# Reshaping a helical minibinder against a DUF1857 protein

The target is a protein containing a DUF1857 domain, a domain of unknown function. The binding site lies mostly across its beta strands, where hydrophobic side chains sit among charged and polar ones. Against it is a 66-residue minibinder with three helices.

Target sequence: MISVSRKLEVNPADGSAGIKLNRQQVWVGLVRKAENAVPYVEAITSCVVVQQQPERLIREVVLHGETLQELILFFPEERVEFVRLSGQAKGLIKNIIEEDPDGTLHLRFTFDMVLEGVEPGSEKEKEFAAGMEAAYLDAVRTTLRRIRDEAVAQA

Starting binder: SNSKKLLIKLINYFVDKIEGEKEEGPEELTPEEKKEADKVIKENIPGLKSVEDFGKFLKDIFKKRR

The two are predicted to dock like this:
């Protein structure tokens, strides 16, 4: 089992990211990413929604050339859960909007994954985990950038 | 295809059952649908062989959410 939890500030205190985003703006961006991940995740080359409801969506993606199915659960303005149903790495991925007591917004990602055919605690498992962590950090940075770009365009 | 439609039906069935939200969820699989569902799962999901394996996989994931 691989388990990772990392977070990024939505609005860095030094103002380097640009305009300030609120919780709802981040939420809308997470929904858009769930509906089409291609602009957000470099390794995803196709993203097709095969069923959609207000609280859940099922999609088929091509990730690193492999076709995968994902179940996505929506918890409005709180989190999006991605249940990866197939492929070598199966499990639960979350994108969570968090707010510190001082009002500082963070976007957290977590994943809890089982690798089929890889021994727990092995070097292979550690390499896979490091690669996934790096890819998800990049995807979260891209998500925040695109949300901010859209917010600027609408201002 | 019919295989993709069946996988979607299974996903919805188990999510509804695990969440406990609907008594009138997706209809129970017929024996023929069960047989085909086992095949679809075995062919498309590494490490799983049956509808029962798939249900357990989803149930275990949802337990870890807590």

The binder's first helix runs over target V50, I58 and L71, with polar contacts to Q51, R56 and E60. Its third helix covers target V83, L85 and L92, and the loop leading into that helix meets target S86 and K90.

All structures and binding effects here are computed, not measured. Each heading gives a mutant's replacements in the binder. The mutant is compared with the parent, the best design so far, and its replacements carry forward only if it comes out ahead.

## P to N at position 46, F to T at position 57

This pair is predicted to spare affinity for the target. Binder N46 keeps the loop's backbone hydrogen bond to target K90, which needs no particular side chain. In the third helix, T57 only grazes target L85, where phenylalanine lay against both L85 and K90. Binder L58 now meets L85 and may compensate. The parent stays.

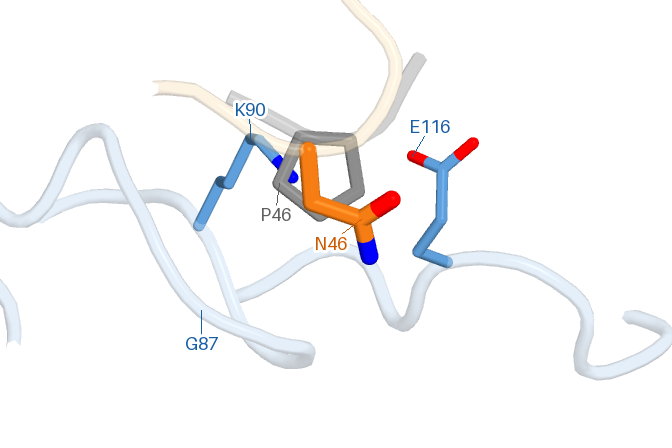
P to N at position 46 near target G87, K90 and E116, with the old side chain gray, the new one orange and target residues blue. Only one of the repeated predictions is pictured each time, with dashes for its possible hydrogen bonds; only those that persist from model to model count as bonds in the text.

## V to T at position 15, L to I at position 58, K to Y at position 64, R to I at position 65

Predicted affinity class: unaltered. Binder T15 still rests on target R56 and adds L71, while binder I58 settles against target L85. Y64 loses lysine's contact with target M1. I65 gives up a salt bridge to target E81, but escapes the like charge of R79 and reaches L92. These trades may simply cancel.

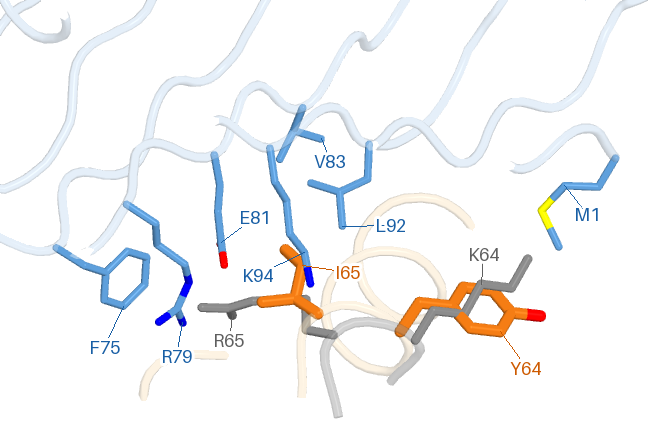
R to I at position 65 and K to Y at position 64, with target M1, R79, E81 and L92.

## E to D at position 24, K to L at position 64

With these in place, modelled binding is stronger than for the parent, and both carry forward. Loop position 24 makes no lasting target contact either way. Near the end of the third helix, L64 trades target M1 for L92 and D112. Leucine against leucine is a natural hydrophobic match and the likelier source of the gain, though it is not tested alone.

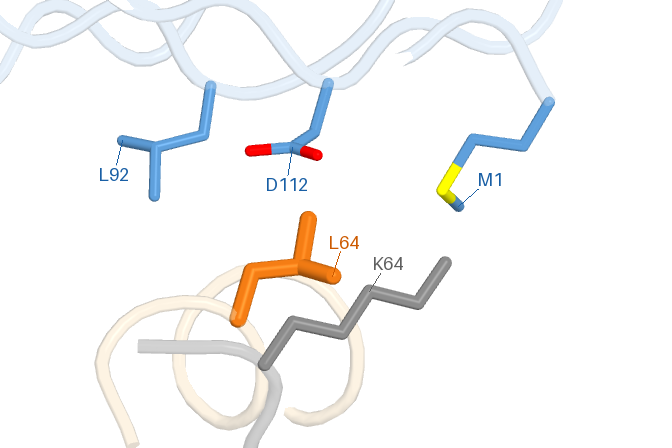
K to L at position 64, with target M1, L92 and D112.

## D to Q at position 16, I to L at position 61

The prediction here is reduced binding. Neutral Q16 cannot keep aspartate's salt bridge to target R56, although binder E21 picks one up. L61 retains only target G91, losing V83 and L92, and binder F57 slips off target L85. Either the lost charge or the poorer fit could be responsible.

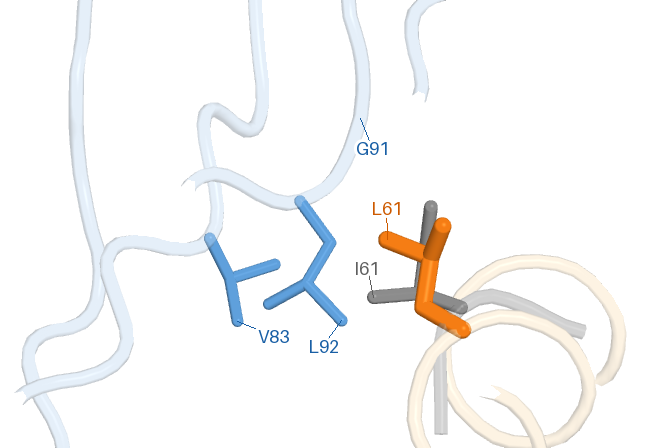
I to L at position 61, with target V83, G91 and L92.

## D to L at position 16, G to D at position 20, E to K at position 43

Computed affinity falls. L16 hardly reaches target R56, and the salt bridge is gone. Positions 20 and 43 stay clear of the target before and after, so the missing charge pair is the simplest explanation, though effects on the binder's own helices remain possible.

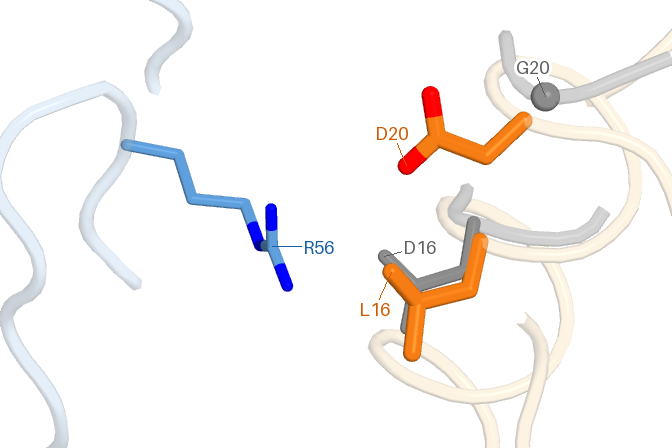
D to L at position 16 and G to D at position 20, with target R56.

## K to S at position 4, V to I at position 15, D to E at position 16, I to K at position 45

These replacements severely compromise predicted affinity. S4 reduces a salt bridge with target E60 to a hydrogen bond. E16 keeps its charge yet loses target R56, suggesting that length matters too. I15 adds target L71. K45 leaves target K90, hydrogen-bonds to Q69 and lies against L85 and S86, putting a charge beside a hydrophobic side chain. The blame may well be shared.

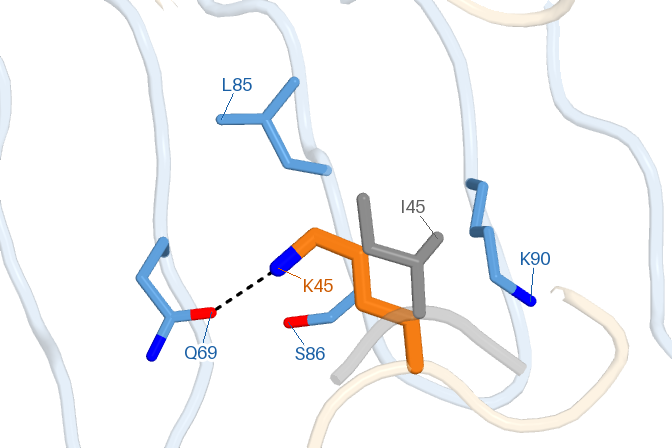
I to K at position 45, with target Q69, L85, S86 and K90.

## G to F at position 47, F to Y at position 57

Expected affinity class: compromised. F47 adds contacts with target L85, S86 and K90, while Y57 gives up L85 and hydrogen-bonds to the target backbone at R84 and G91. However, the backbone bond from binder P46 to target K90 disappears, as does binder L64's contact with target D112. Replacing a flexible glycine may distort the loop; new contacts do not guarantee a better design.

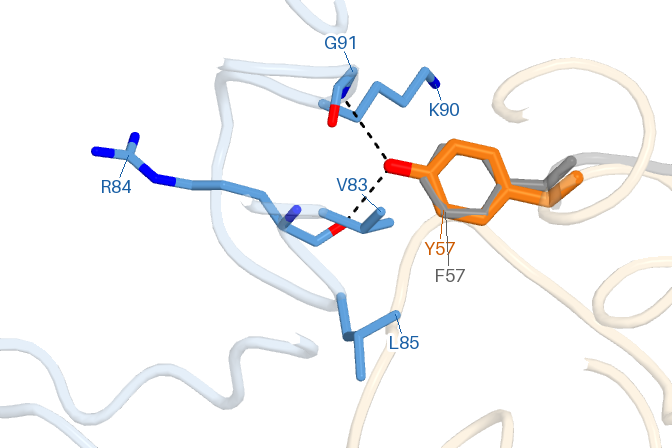
F to Y at position 57, with target R84, L85, K90 and G91.

## N to K at position 44, R to Q at position 65

Predicted binding is about the same as for the parent, which stays. Position 44, at the end of the second helix, just brushes target S86 either way. Q65 swaps the salt bridge to target E81 for a hydrogen bond and removes a positive charge near target R79, plausibly an even exchange.

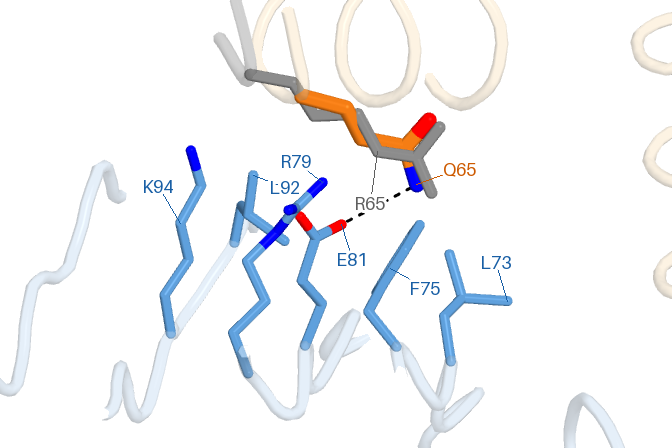
R to Q at position 65, with target R79 and E81.

## N to Y at position 12, D to A at position 16, I to K at position 45

The computed verdict is greatly reduced binding, with no reliable placement on the target. In the parent, N12 hydrogen-bonds to target Q51 and R56, and D16 pairs with that same arginine. Bulky tyrosine and uncharged alanine are unlikely to rebuild this network, and lysine again replaces a hydrophobic loop residue.

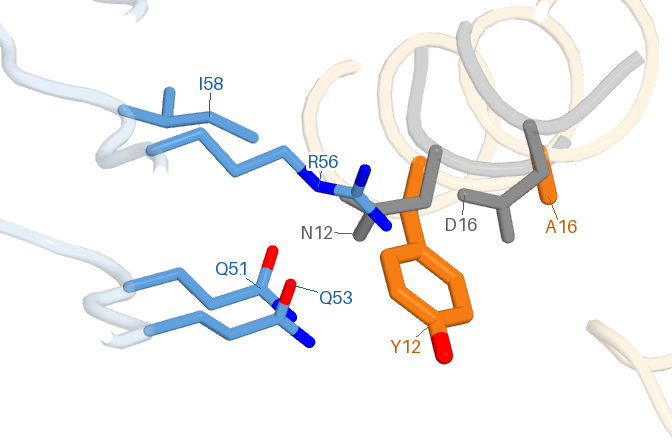
N to Y at position 12 and D to A at position 16, with target Q51 and R56.

## I to V at position 11, E to R at position 19, L to Y at position 64, R to K at position 65

Modelled affinity falls sharply. The shorter V11 keeps target I58 and L71 but loses L85. Y64 leaves target L92 and D112 for M1. K65 shifts from target E81 to L92, gaining a salt bridge with D112 and a backbone hydrogen bond to K94. R19, like the glutamate before it, skims target L73. The new polar bonds apparently cannot offset the rest, perhaps because hydrophobic packing suffers.

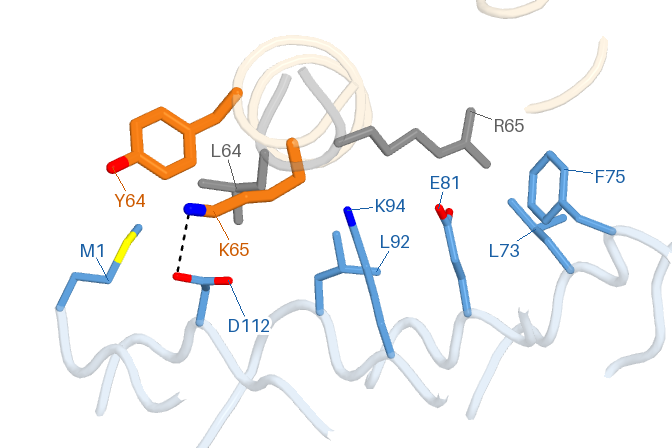
R to K at position 65 and L to Y at position 64, with target M1, E81, L92, K94 and D112.

## I to T at position 8, I to V at position 61

This mutant spares predicted affinity and is not carried forward. T8 loosens the first helix's contact with target V50 and I58, at little apparent cost. V61 keeps target V83, G91 and L92, which leucine did not. Valine and isoleucine both branch at the beta carbon, so shape may matter more here than size.

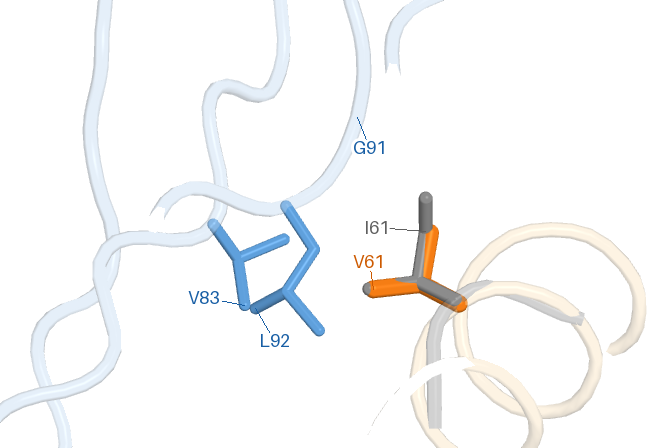
I to V at position 61, with target V83, G91 and L92.

## I to N at position 11, V to T at position 15, P to W at position 46, I to F at position 61

Predicted affinity class: heavily compromised, with no trustworthy bound structure. N11 brings a polar amide to the position facing target I58, L71 and L85, while F61 may crowd the space over target V83 and L92. W46 adds bulk to the loop. T15 was tolerated earlier, making it a weaker suspect.

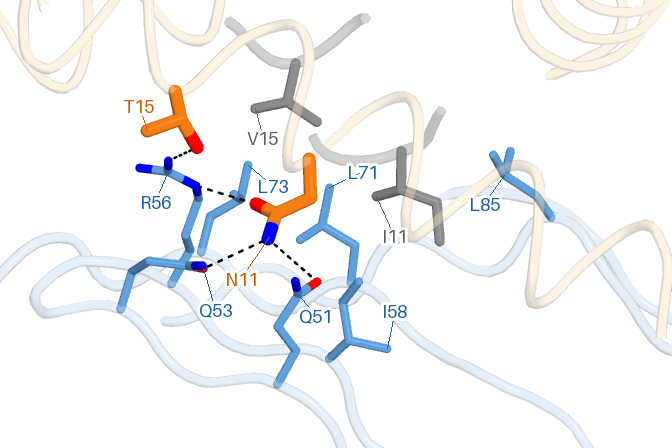
I to N at position 11 and V to T at position 15, with target R56, I58, L71 and L85.

## L to F at position 7, E to D at position 19, F to W at position 54, R to A at position 65

Computed binding is weaker than for the parent. F7 sits more firmly on target Q69, and W54 adds a hydrogen bond to the backbone of target L85. Against that, A65 loses the salt bridge to target E81, D19 loses its slight touch on target L73, and binder F57 comes off L85. The contacts single out no cause.

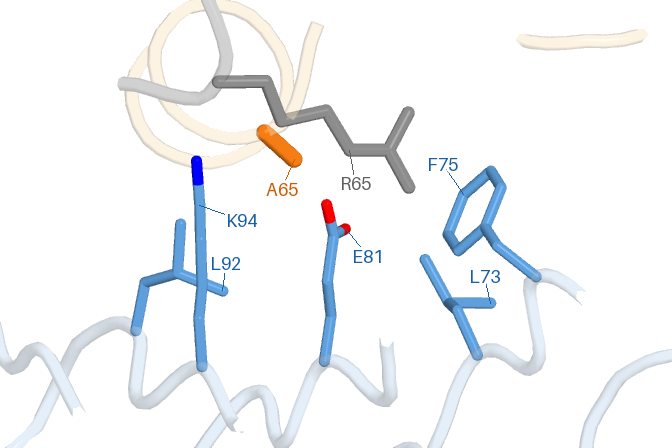
R to A at position 65, with target E81, L92 and K94.

## I to V at position 11, F to Y at position 62

The prediction is much reduced binding, and the complex cannot be placed with confidence. Valine again shortens the side chain facing target I58, L71 and L85. Tyrosine adds a hydroxyl where binder F62 meets hydrophobic target L73. Both changes look modest, but either could spoil a close nonpolar fit.

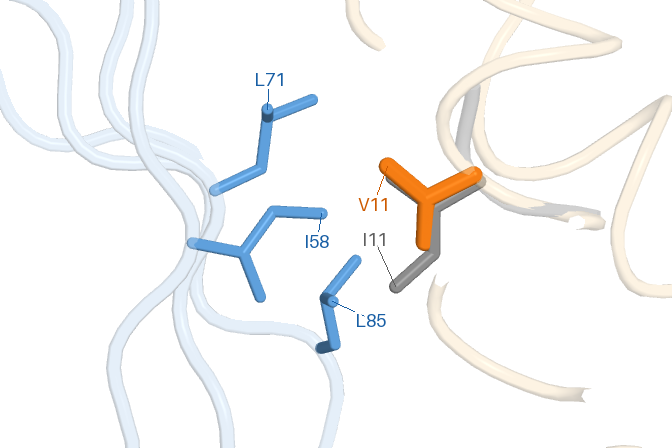
I to V at position 11, with target I58, L71 and L85.

## N to R at position 12, D to P at position 16, D to E at position 38, N to Q at position 44

Expected affinity drops steeply, and no dependable binding arrangement emerges. R12 puts a positive charge where asparagine bonded to target R56, while P16 removes the countercharge and tends to break helices. Positions 38 and 44 have little or no target contact in the parent, so the first helix is the likelier problem.

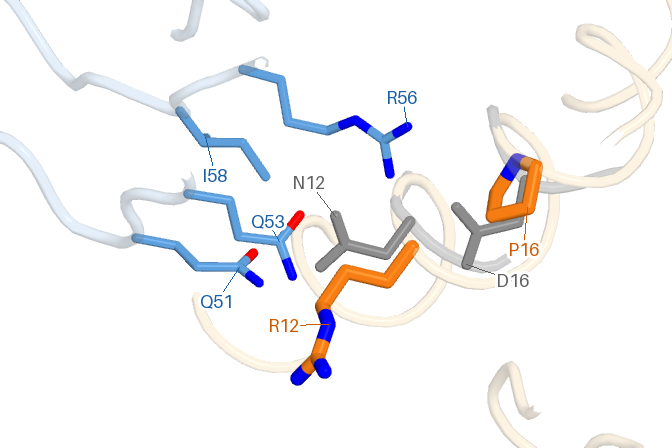
N to R at position 12 and D to P at position 16, with target Q51 and R56.

## K to N at position 4, E to Q at position 19, N to H at position 44, R to Y at position 65

This set badly compromises predicted affinity and leaves the binder's position uncertain. It removes the charges that pair with target E60 and E81, at binder positions 4 and 65 respectively, while 19 and 44 are peripheral in the parent. Since mutants without R65 have held level, suspicion falls on losing K4 or accommodating tyrosine.

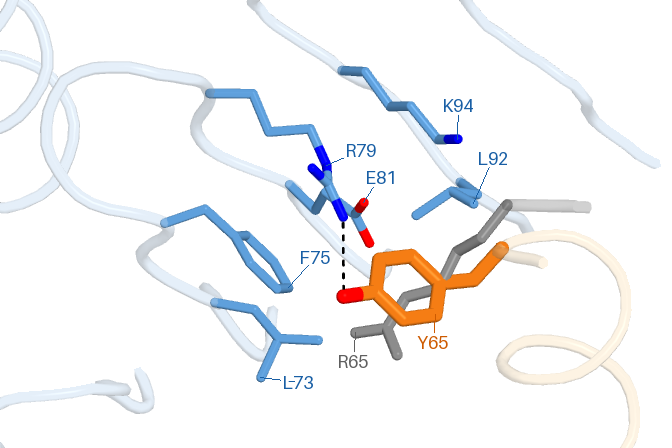
R to Y at position 65, with target R79, E81 and L92.

## K to A at position 17, N to Y at position 44, I to L at position 45

Modelled affinity class: greatly improved, making this the new parent. L45 lies against target Q69 and L85, where isoleucine touched K90. Lysine reached this area too, but leucine brings no charge, which probably suits L85 better. Y44 only brushes target Q69 and S86, and A17, a good helix former, makes no stable contact. Binder E19 also gains a salt bridge to target R56, and binder L7 and I8 gain contacts with target Q69 and Q51. The credit belongs to the set.

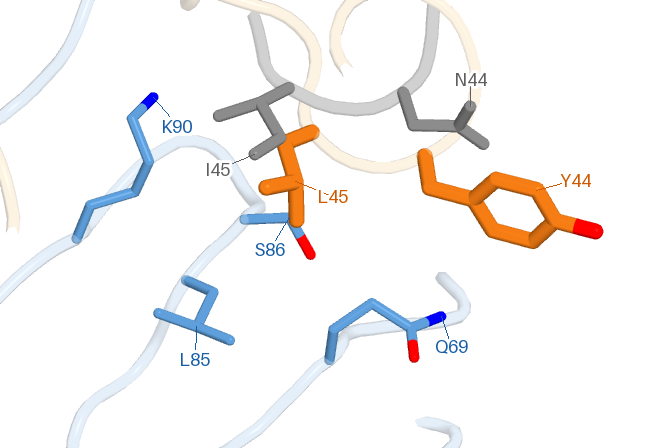
I to L at position 45 and N to Y at position 44, with target Q69, L85, S86 and K90.

## L to I at position 7, N to Q at position 12, E to Q at position 19, G to S at position 47

Predicted binding is far weaker than for the parent, with no convincing model of the complex. Q12 keeps the amide but lengthens it, possibly overshooting target Q51 and R56. Q19 removes the charge behind the new bridge to R56. I7 reshapes the side chain facing target Q69, and S47 restricts the loop, so several causes are possible.

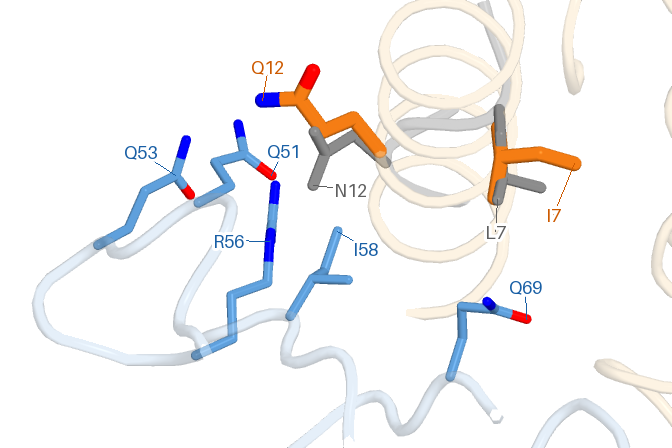
N to Q at position 12 and L to I at position 7, with target Q51, R56 and Q69.

## L to Y at position 7, G to N at position 20, A to G at position 37, F to L at position 54

The computed call is enhanced binding, and all four carry forward. Y7 keeps leucine's contact with target Q69 and adds a hydrogen bond, a plausible source of the gain. N20 and G37 stay off the target, and L54 gives up a faint contact with target L85. Binder I8 gains target I58, while binder I11 loses L85, so that particular contact seems dispensable here.

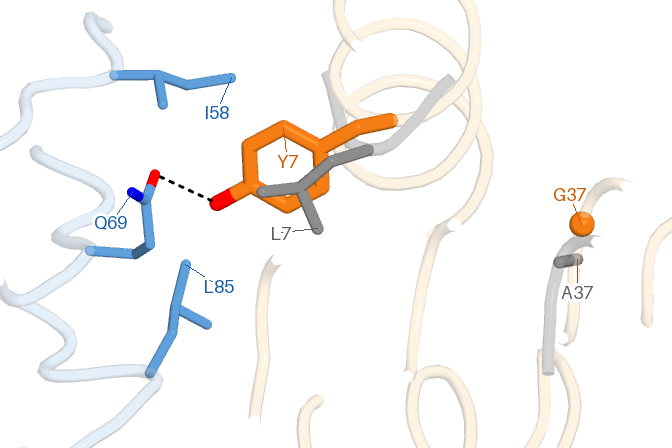
L to Y at position 7 and A to G at position 37, with target I58, Q69 and L85.

## What this target wants from a binder

That last mutant is the best design overall, with a confidently modelled interface and predicted binding far better than at the start.

Final binder: SNSKKLYIKLINYFVDAIENEKEDGPEELTPEEKKEGDKVIKEYLPGLKSVEDLGKFLKDIFKLRR

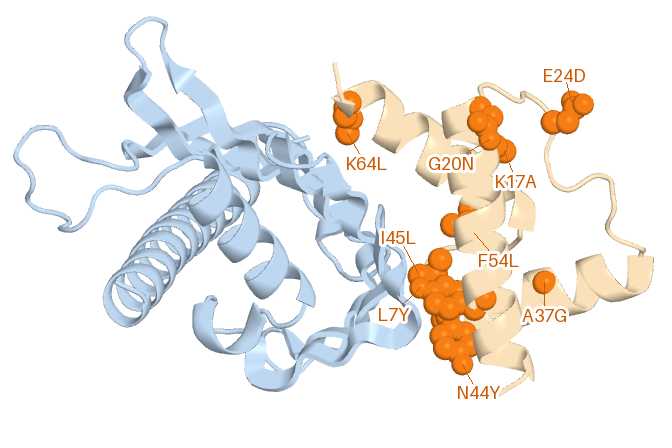
The final complex, target pale blue and binder pale orange, with side chains that differ from the start as orange spheres.

Replacements always came in groups, so preferences at single positions are inferences. In the first helix, the predictions favor isoleucine at position 11, against target I58 and L71, and a polar network of binder N12, D16 and E19 around target R56. Every mutant altering 11, 12 or 16 fares worse, even with conservative replacements. They also favor keeping binder K4 opposite target E60, and a tyrosine at 7 that can hydrogen-bond to target Q69.

Elsewhere, the predictions favor hydrophobic side chains of the right shape: leucine at 45 against target Q69 and L85, isoleucine or valine at 61 over V83 and L92, phenylalanine at 62 on L73, and leucine at 64 beside M1 and L92. Positions 8, 15, 57 and 65 tolerate some change. The things to avoid are lysine at 45, a smaller or polar residue at 11, and anything that disturbs the network around target R56.